# An antibody interface on the protein component of ribonuclease P

The target is the protein component of bacterial ribonuclease P: MSGFSLRKDERILKGPHFKEVLTKGEKFQTGNFTVIFNPNDADKNRLGITVSKKVGNAVKRNRVKRLVREFFRLNKTQIPCCHDIVFIAKKGAASLNYFTLYEELKGFLE

The starting binder is an antibody Fv with heavy and light variable domains: VH: QVQLVQSGAEVKKPGASVKVSCKAFGYTFTDYYMHWVRQAPGQGLEWVGWINAGTGETNYAQKFQGRVTMTRDTSISTAYMELSRLRSDDTAVYYCARQDDTKPQLDIWGQGTMVTVSS VL: DIQMTQSPSSVSASVGDRVTIACRASESVGIFVNWYQQRPGKAPQLLIYAATFLESGVPSRFSGSGSGTDFTLTINSLQPEDFATYYCQQLGYKTSTFGGGTKLEIK

Folding the sequences together gives this model.
Amino acid sequence: MSGFSLRKDERILKGPHFKEVLTKGEKFQTGNFTVIFNPNDADKNRLGITVSKKVGNAVKRNRVKRLVREFFRLNKTQIPCCHDIVFIAKKGAASLNYFTLYEELKGFLE
Amino acid sequence: QVQLVQSGAEVKKPGASVKVSCKAFGYTFTDYYMHWVRQAPGQGLEWVGWINAGTGETNYAQKFQGRVTMTRDTSISTAYMELSRLRSDDTAVYYCARQDDTKPQLDIWGQGTMVTVSS
Amino acid sequence: DIQMTQSPSSVSASVGDRVTIACRASESVGIFVNWYQQRPGKAPQLLIYAATFLESGVPSRFSGSGSGTDFTLTINSLQPEDFATYYCQQLGYKTSTFGGGTKLEIK
């Protein structure tokens, strides 16, 4: 049983908001992700995650989502506020664990 | 229910080997690392090493290099720790504990296996 | 090897007291310190991971703080079931080290 999930107000829940980030946001490339930041009018960062079928089967895709959620949850106070942030996983993301993901993404932390 | 169930207590003489098992229930065994941690009577916890249940990759504490071997059998969701050339100071409870490789923690522990080494 | 120095080695306290336990790493370990409770004759149980995050089902009277080299576990308003031994753990990519433990005894 999962012990921790993001609160509803920490997730991008609506399709138009997701599309706005994808079309207007500032894009950054890492080895295994495209990370897109779009300023928001909320008082907190919000997280969206897209993992295509190219990354793997449903189990592998859900694992990549858990990795990114864990990174966001554990580091949320160090991520510059306040943005809608979308992670788009690349094929190699399925090979990451938490520590290798942290090394790849820590540059986004203040 | 997620659970780790370990093999029963062992009594060994110095110089022998012991192989402790840890059977996983209620989760996908190959998605996790299995750690081994021991505790001598009245003493603290001591990390022995881990095995990646999916790949078979291992890493051991320097103190145990050359004496410990960790293996697993994915068909029965079971991890093993074998410790050779036993000494009396290897007398301890040996625990297995799992790590979801997406989180930096050991969330579920086995009940422990007492290994007694005496002449 | 990373050393984890835990203090005090024991503490006597009463039900309702506030207790703080410290753990120091020999080098920076970021946020990657976990805390465990072990009752006599039982396996350790995870309380806190990544320095400050409560594991599911752990009472809110437990809290953790710290980053880098200095970490603390705080128990507010001790309950009878909290009399146990507590361990910190550095958990890294390749290896791990436990602190020496702190035995919390009833006064």

Binder residues carry the prefix H: for the heavy chain or L: for the light chain, and target residues have no prefix. Numbering is sequential along each chain, not a standard antibody scheme. Every structure and outcome here is a computer prediction, and none has been measured.

The site is mostly helical. One stretch of the target presents the charged R63, R66, E70 and R73 along with L67, L74 and N75. Another presents the aromatic Y98, F99 and Y102 among the polar N97 and T100.

In the starting design, the third heavy-chain loop, CDR-H3, spans both stretches. H:D101 forms a salt bridge with R63, H:T102 rests against R63 and L67, H:K103 lies along E70 near R73, and H:P104 meets L74, Y98 and F99. From the light chain, L:F32 sits against the aromatic cluster and L:Y93 against F99 and T100, while L:Y49, L:A50 and L:F53 gather around L74.

Each mutant is made from the best design so far, called the incumbent, and is compared with it.

## The light-chain loops

L:L91W, in CDR-L3, is a poorer predicted binder than the starting design. The leucine only grazes F99. With tryptophan, the complex cannot be modelled with confidence, so there are no reliable new contacts to interpret. The large indole ring may be hard to accommodate here, but that is a guess. Leucine stays.

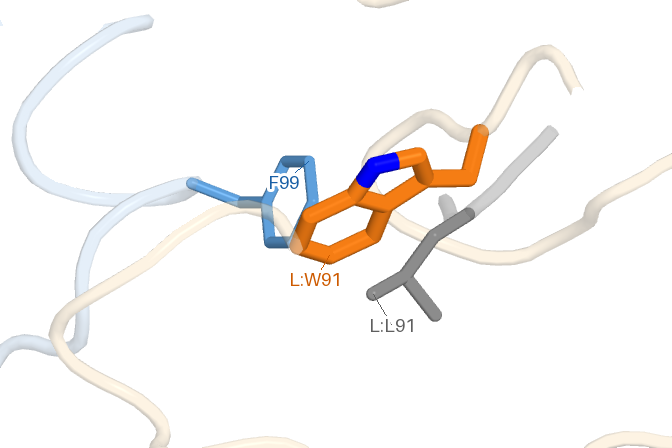
L:L91W beside target F99, with the old side chain in gray, the new one in orange and the target in blue. Here and below, any dashes link polar atoms that lie close in one sampled model; some don't hold up in repeat predictions, and the text doesn't count them.

L:I31N, in CDR-L1, gives a large predicted gain. Isoleucine makes only glancing contact with L74 and N75, whereas asparagine forms a hydrogen bond to N75. An amide can both donate and accept hydrogen bonds, so it plausibly suits this polar neighbour better than a hydrocarbon of similar size. Elsewhere, H:K103 no longer sits close to the like charge of R73, which may also help. This mutant becomes the incumbent.

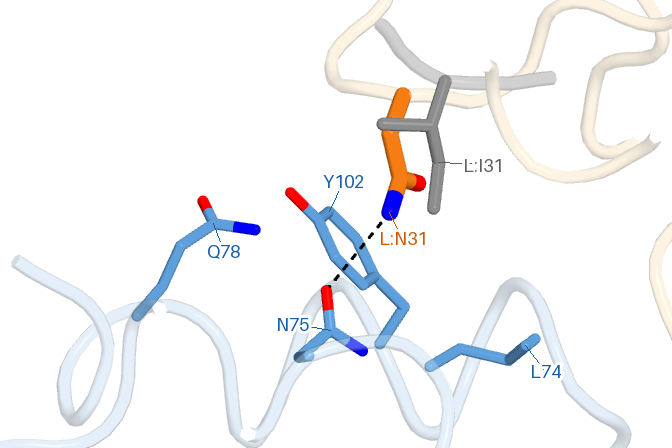
L:I31N with target L74, N75, Q78 and Y102.

With L:E55D, in CDR-L2, computed binding stays about level. Neither acidic side chain holds a lasting contact with the target. The shifts occur elsewhere: L:L54 meets S2, and H:K103 gains a salt bridge with E70 but again approaches R73. The added attraction and repulsion may roughly cancel. The change is not kept.

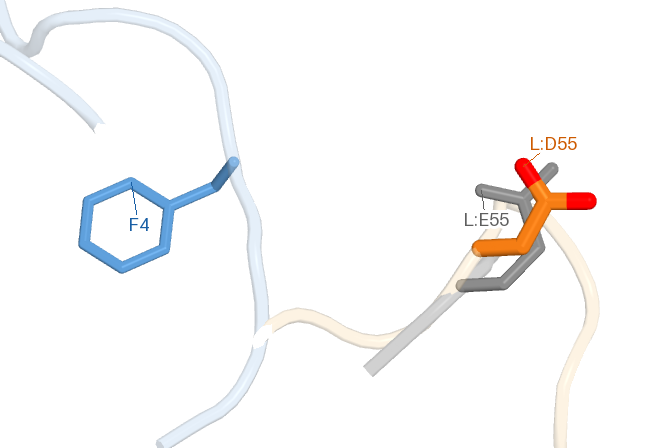
L:E55D with target F4.

## CDR-H3 and CDR-L3, from R63 to the aromatic cluster

H:D101T comes out far ahead in the prediction. Aspartate forms a salt bridge with R63 and rests against N97. Threonine replaces the salt bridge with a hydrogen bond to R63 and gives up the N97 contact, while the backbone hydrogen bond to the Y98 backbone persists.

Why might losing a salt bridge help? A carboxylate is costly to strip of water, and pairing with arginine does not always repay that cost. A small neutral hydroxyl may engage R63 more cheaply, though the contacts alone do not establish this. The incumbent now carries L:I31N/H:D101T.

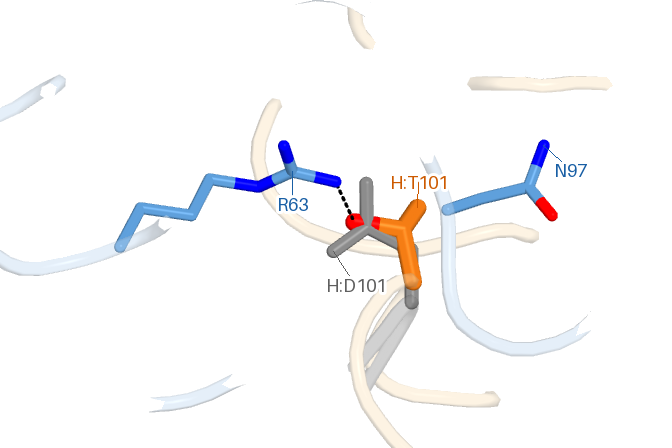
H:D101T with target R63 and N97.

Computed binding goes up with H:L106A/L:T95S, which shortens a side chain in each of CDR-H3 and CDR-L3. Neither position is in steady contact with the target before or after, and the only difference at the interface is that L:L91 stops resting on F99. The contacts do not explain the gain. Smaller side chains might let the loops settle differently, but neither change is tested alone, so neither can take the credit. Both join the incumbent.

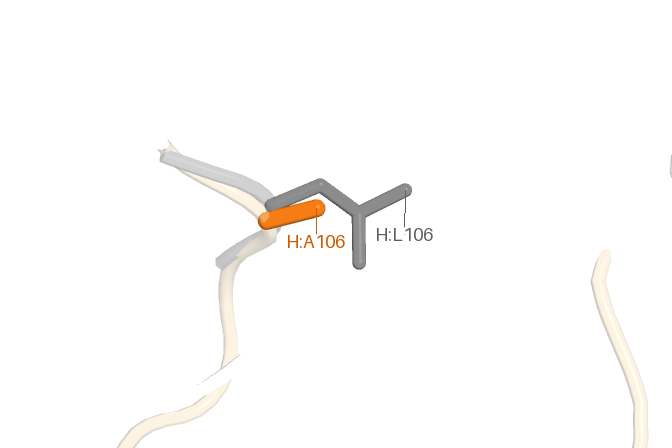
H:L106A, with no target residue near enough to be drawn.

H:P104D, in CDR-H3, brings a large predicted loss. In the incumbent, proline nestles against L74 and Y98. Aspartate keeps Y98 but loses L74, and it puts a negative charge near E70. A new hydrogen bond from L:N31 to the L74 backbone evidently does not compensate. Lost nonpolar contact and charge repulsion are both likely costs, and the loop may also miss the rigidity of the proline ring. Proline is retained.

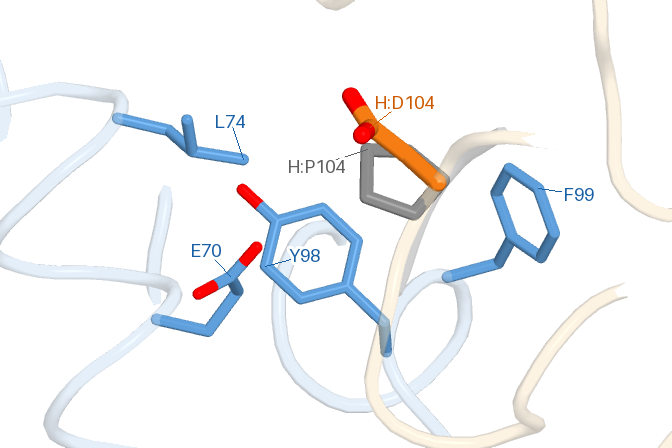
H:P104D among target E70, L74, Y98 and F99.

L:G92Q, in CDR-L3, makes little difference to the prediction. Glycine only brushes F99, and glutamine does the same despite its much greater reach. The added side chain appears to find no useful partner, and the incumbent stands.

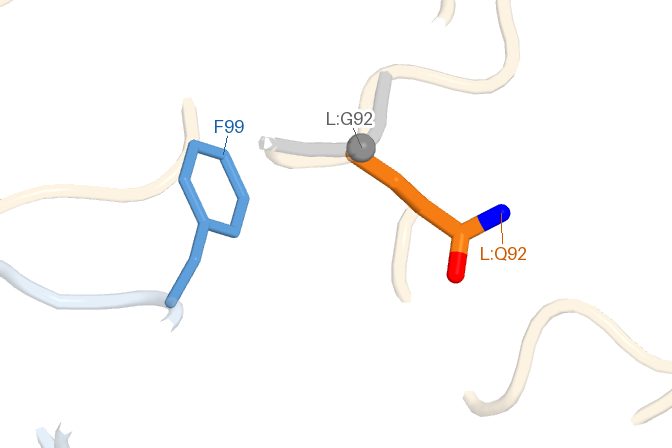
L:G92Q beside target F99.

H:P104F comes out behind in the prediction. Phenylalanine lies against F99 but gives up the proline's contacts with L74 and Y98. This side chain is nonpolar and uncharged, so repulsion from E70 cannot be the whole story at this position. Like aspartate, it loses L74 and frees the backbone, which suggests that the compact shape of proline matters. The mutant is set aside.

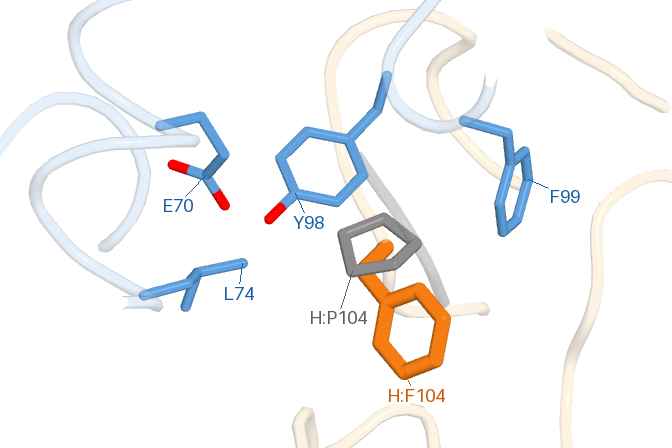
H:P104F among target E70, L74, Y98 and F99.

L:Y93F, in CDR-L3, is about as good a predicted binder as the incumbent. Removing the hydroxyl removes a hydrogen bond to N97, but the ring still covers N97, F99 and T100. The ring therefore seems to supply most of what this position contributes, perhaps because water can satisfy N97 about as well as the hydroxyl does. Tyrosine remains.

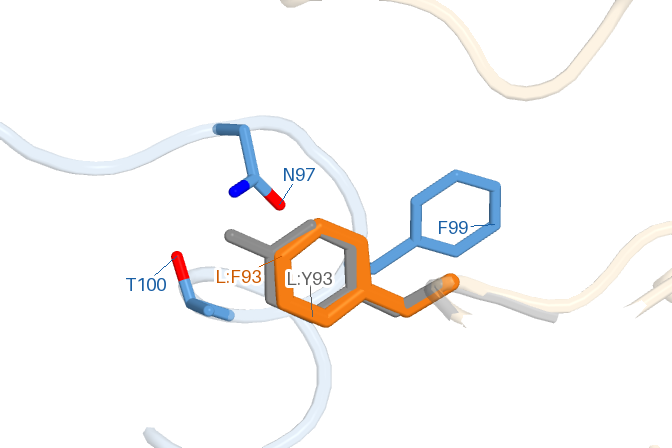
L:Y93F with target N97, F99 and T100.

## The light-chain rim

L:G30R, in CDR-L1, yields neither a clear predicted gain nor a loss. Glycine has no stable contact with the target. Arginine reaches Y102, but it also brings its positive charge near the target's K106. The new packing may be offset by that repulsion, and the change is not carried forward.

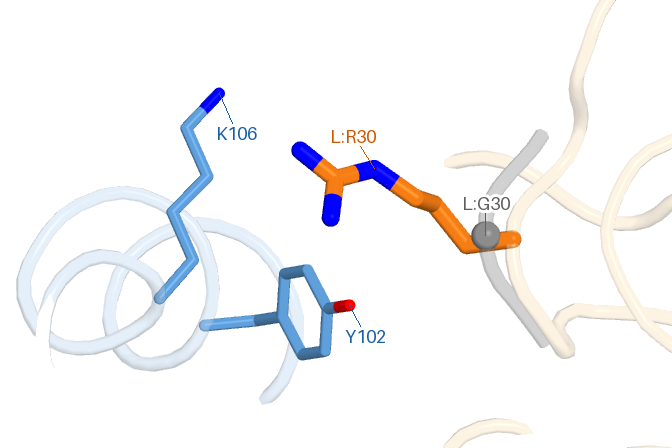
L:G30R with target Y102 and K106.

The prediction is essentially unchanged for L:T52S, in CDR-L2. Threonine has no persistent partner on the target, and serine merely skims F4. Dropping a methyl group at the edge of the site probably alters too little to matter. The incumbent keeps threonine.

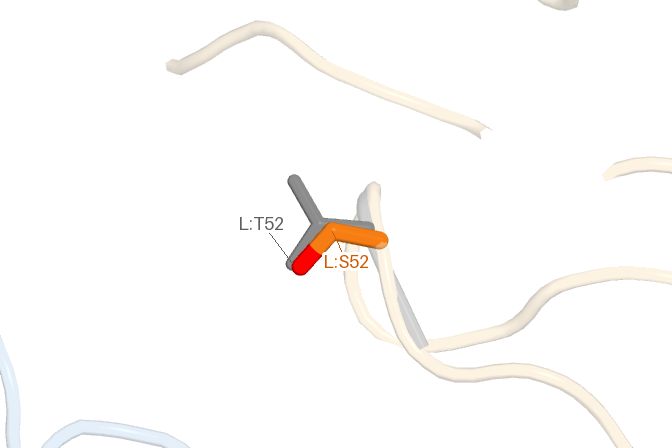
L:T52S, with no target residue close enough to show.

## The heavy-chain loops and their neighbours

Computed binding goes down sharply with H:K103F, in CDR-H3. Both lysine and phenylalanine lie against E70, but the surroundings shift. L:A50 loses its contact with L74, while H:T102 gains a hydrogen bond to R66 and L:N31 gains one to the L74 backbone.

A flexible, positively charged side chain is probably a better neighbour for glutamate than a rigid nonpolar ring, which may also disturb the packing around L74. New hydrogen bonds elsewhere do not by themselves signal a better design. Lysine stays.

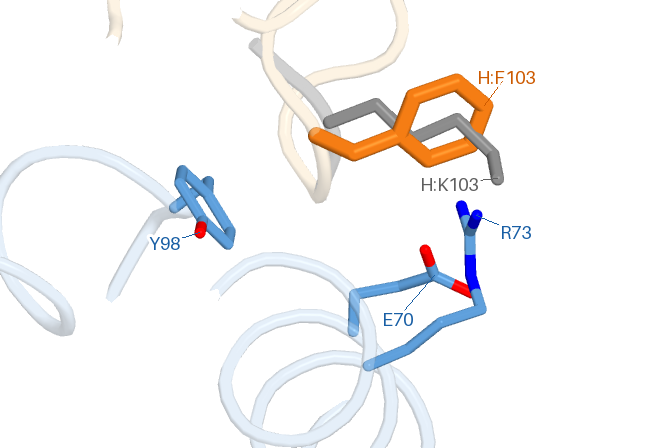
H:K103F with target E70, R73 and Y98.

H:Y33V/H:P104N, which alters CDR-H1 and CDR-H3, is a much poorer predicted binder. H:Y33 hydrogen-bonds to N97 in the incumbent, whereas valine makes no steady contact. Asparagine at H:104 keeps Y98 but loses L74, and the hydrogen bond from L:Y93 to N97 also disappears. The loss of L74 echoes the other replacements of this proline, but the cost cannot be divided between the two changes. Neither is kept.

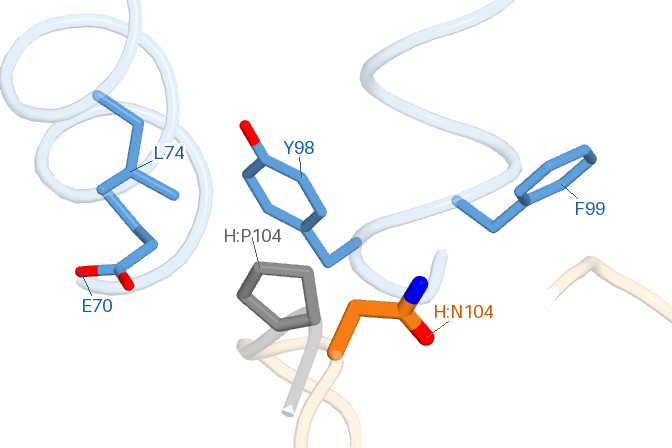
H:P104N among target E70, L74, Y98 and F99.

H:Q99W/L:N31S, in CDR-H3 and CDR-L1, falls far behind in the prediction. Tryptophan rests on the target's F99, as glutamine does, while serine loses the asparagine's hydrogen bond to N75. Elsewhere, H:P104 picks up F99 and L:Y93 loses its hydrogen bond to N97. Serine may be too short to reach N75, which would fit the earlier advantage of asparagine over isoleucine. The bulky tryptophan could also be responsible, and this mutant cannot separate the two. The incumbent holds.

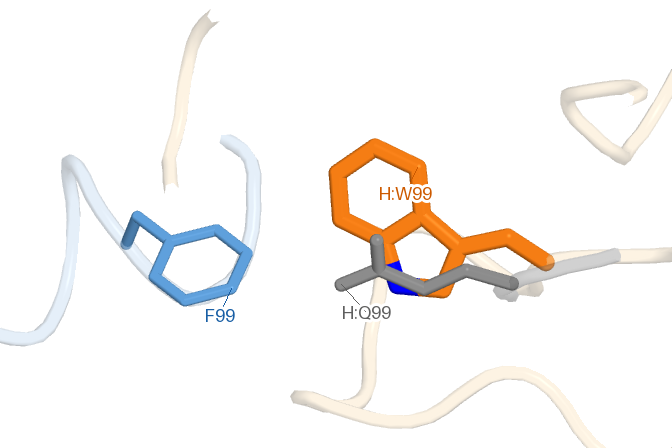
H:Q99W beside target F99.

A predicted loss follows from H:T101Y, in CDR-H3. The backbone hydrogen bond with Y98 survives, but tyrosine leans on R63 where threonine hydrogen-bonds to it, and H:T102 loses its own contact with R63. New contacts do not make up the difference: H:D100 forms a salt bridge with R66, H:T102 hydrogen-bonds to R66, and L:Y49 rests on L74. Together with the aspartate result, this suggests that H:101 suits a side chain that is small, polar and uncharged. Threonine is retained.

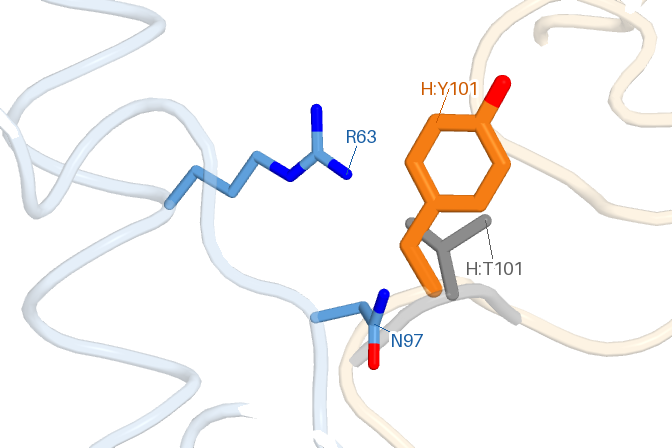
H:T101Y with target R63 and N97.

H:T55S, in CDR-H2, leaves computed binding about where it is. Neither threonine nor serine has a steady contact with the target, so this conservative change probably goes unfelt at the interface. It is not adopted.

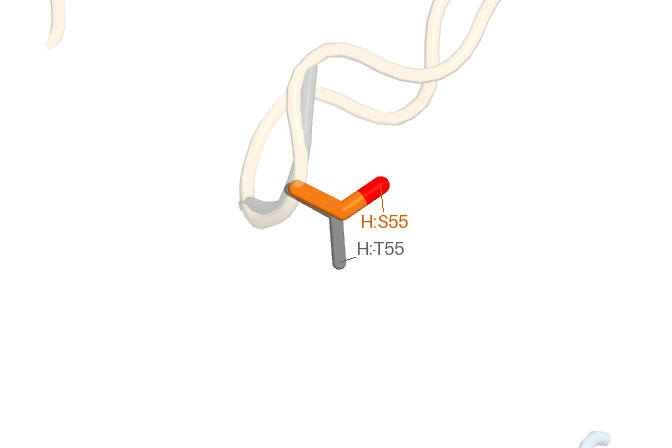
H:T55S, with no target residue near enough to appear.

## The whole interface

The best design of the series carries H:D101T/H:L106A/L:I31N/L:T95S. It is a far better predicted binder than the start, and its interface is modelled with confidence.

Its sequence is: VH: QVQLVQSGAEVKKPGASVKVSCKAFGYTFTDYYMHWVRQAPGQGLEWVGWINAGTGETNYAQKFQGRVTMTRDTSISTAYMELSRLRSDDTAVYYCARQDTTKPQADIWGQGTMVTVSS VL: DIQMTQSPSSVSASVGDRVTIACRASESVGNFVNWYQQRPGKAPQLLIYAATFLESGVPSRFSGSGSGTDFTLTINSLQPEDFATYYCQQLGYKSSTFGGGTKLEIK

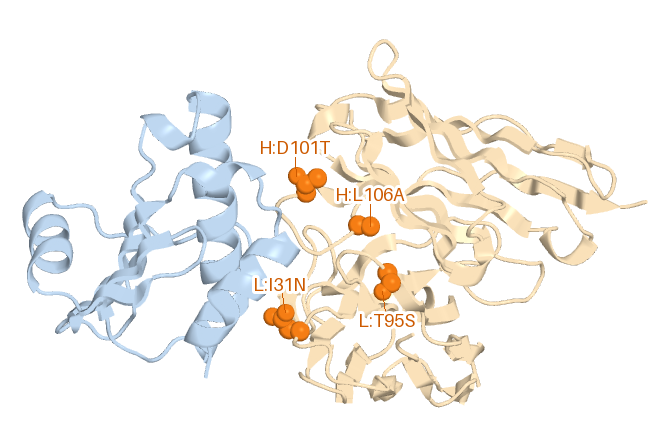
The whole final complex, with the target in pale blue, the binder in pale orange and the side chains that differ from the start as orange spheres.

The predictions favor a binder whose CDR-H3 links the charged helix to the aromatic cluster. At H:101 they prefer threonine, a small neutral hydrogen-bonding partner for R63, with the backbone bonded to Y98. H:T102 covers R63 and L67, and lysine at H:103 suits E70 far better than phenylalanine does. At H:104 they prefer a compact proline against L74 and Y98, and every replacement tried loses L74.

On the light chain, the clearest preference is for an amide at L:31 that reaches N75. At L:93, either tyrosine or phenylalanine serves to cover N97, F99 and T100. The modelled interface also includes L:F32 on the aromatic cluster, L:A50 and L:F53 on L74, and L:Y49 hydrogen-bonded to R73 and the G3 backbone, although no mutant tests these positions. H:Y33 at N97 and H:Q99 at F99 are changed only in pairs, so their individual worth is uncertain. The same holds for the smaller side chains at H:106 and L:95, which are favored together without steady target contact.

The predictions argue against an acid near E70 at H:104, against aspartate at H:101 despite its salt bridge, and against bulky aromatic rings at H:101, H:103, H:104 or, with less structural support, L:91. The changes tried at L:30, L:52, L:55, L:92 and H:55 make little difference. Overall, predicted binding to this target is best with compact side chains in the centre, nonpolar cover for L74 and the aromatic cluster, and neutral hydrogen-bonding partners for R63 and N75.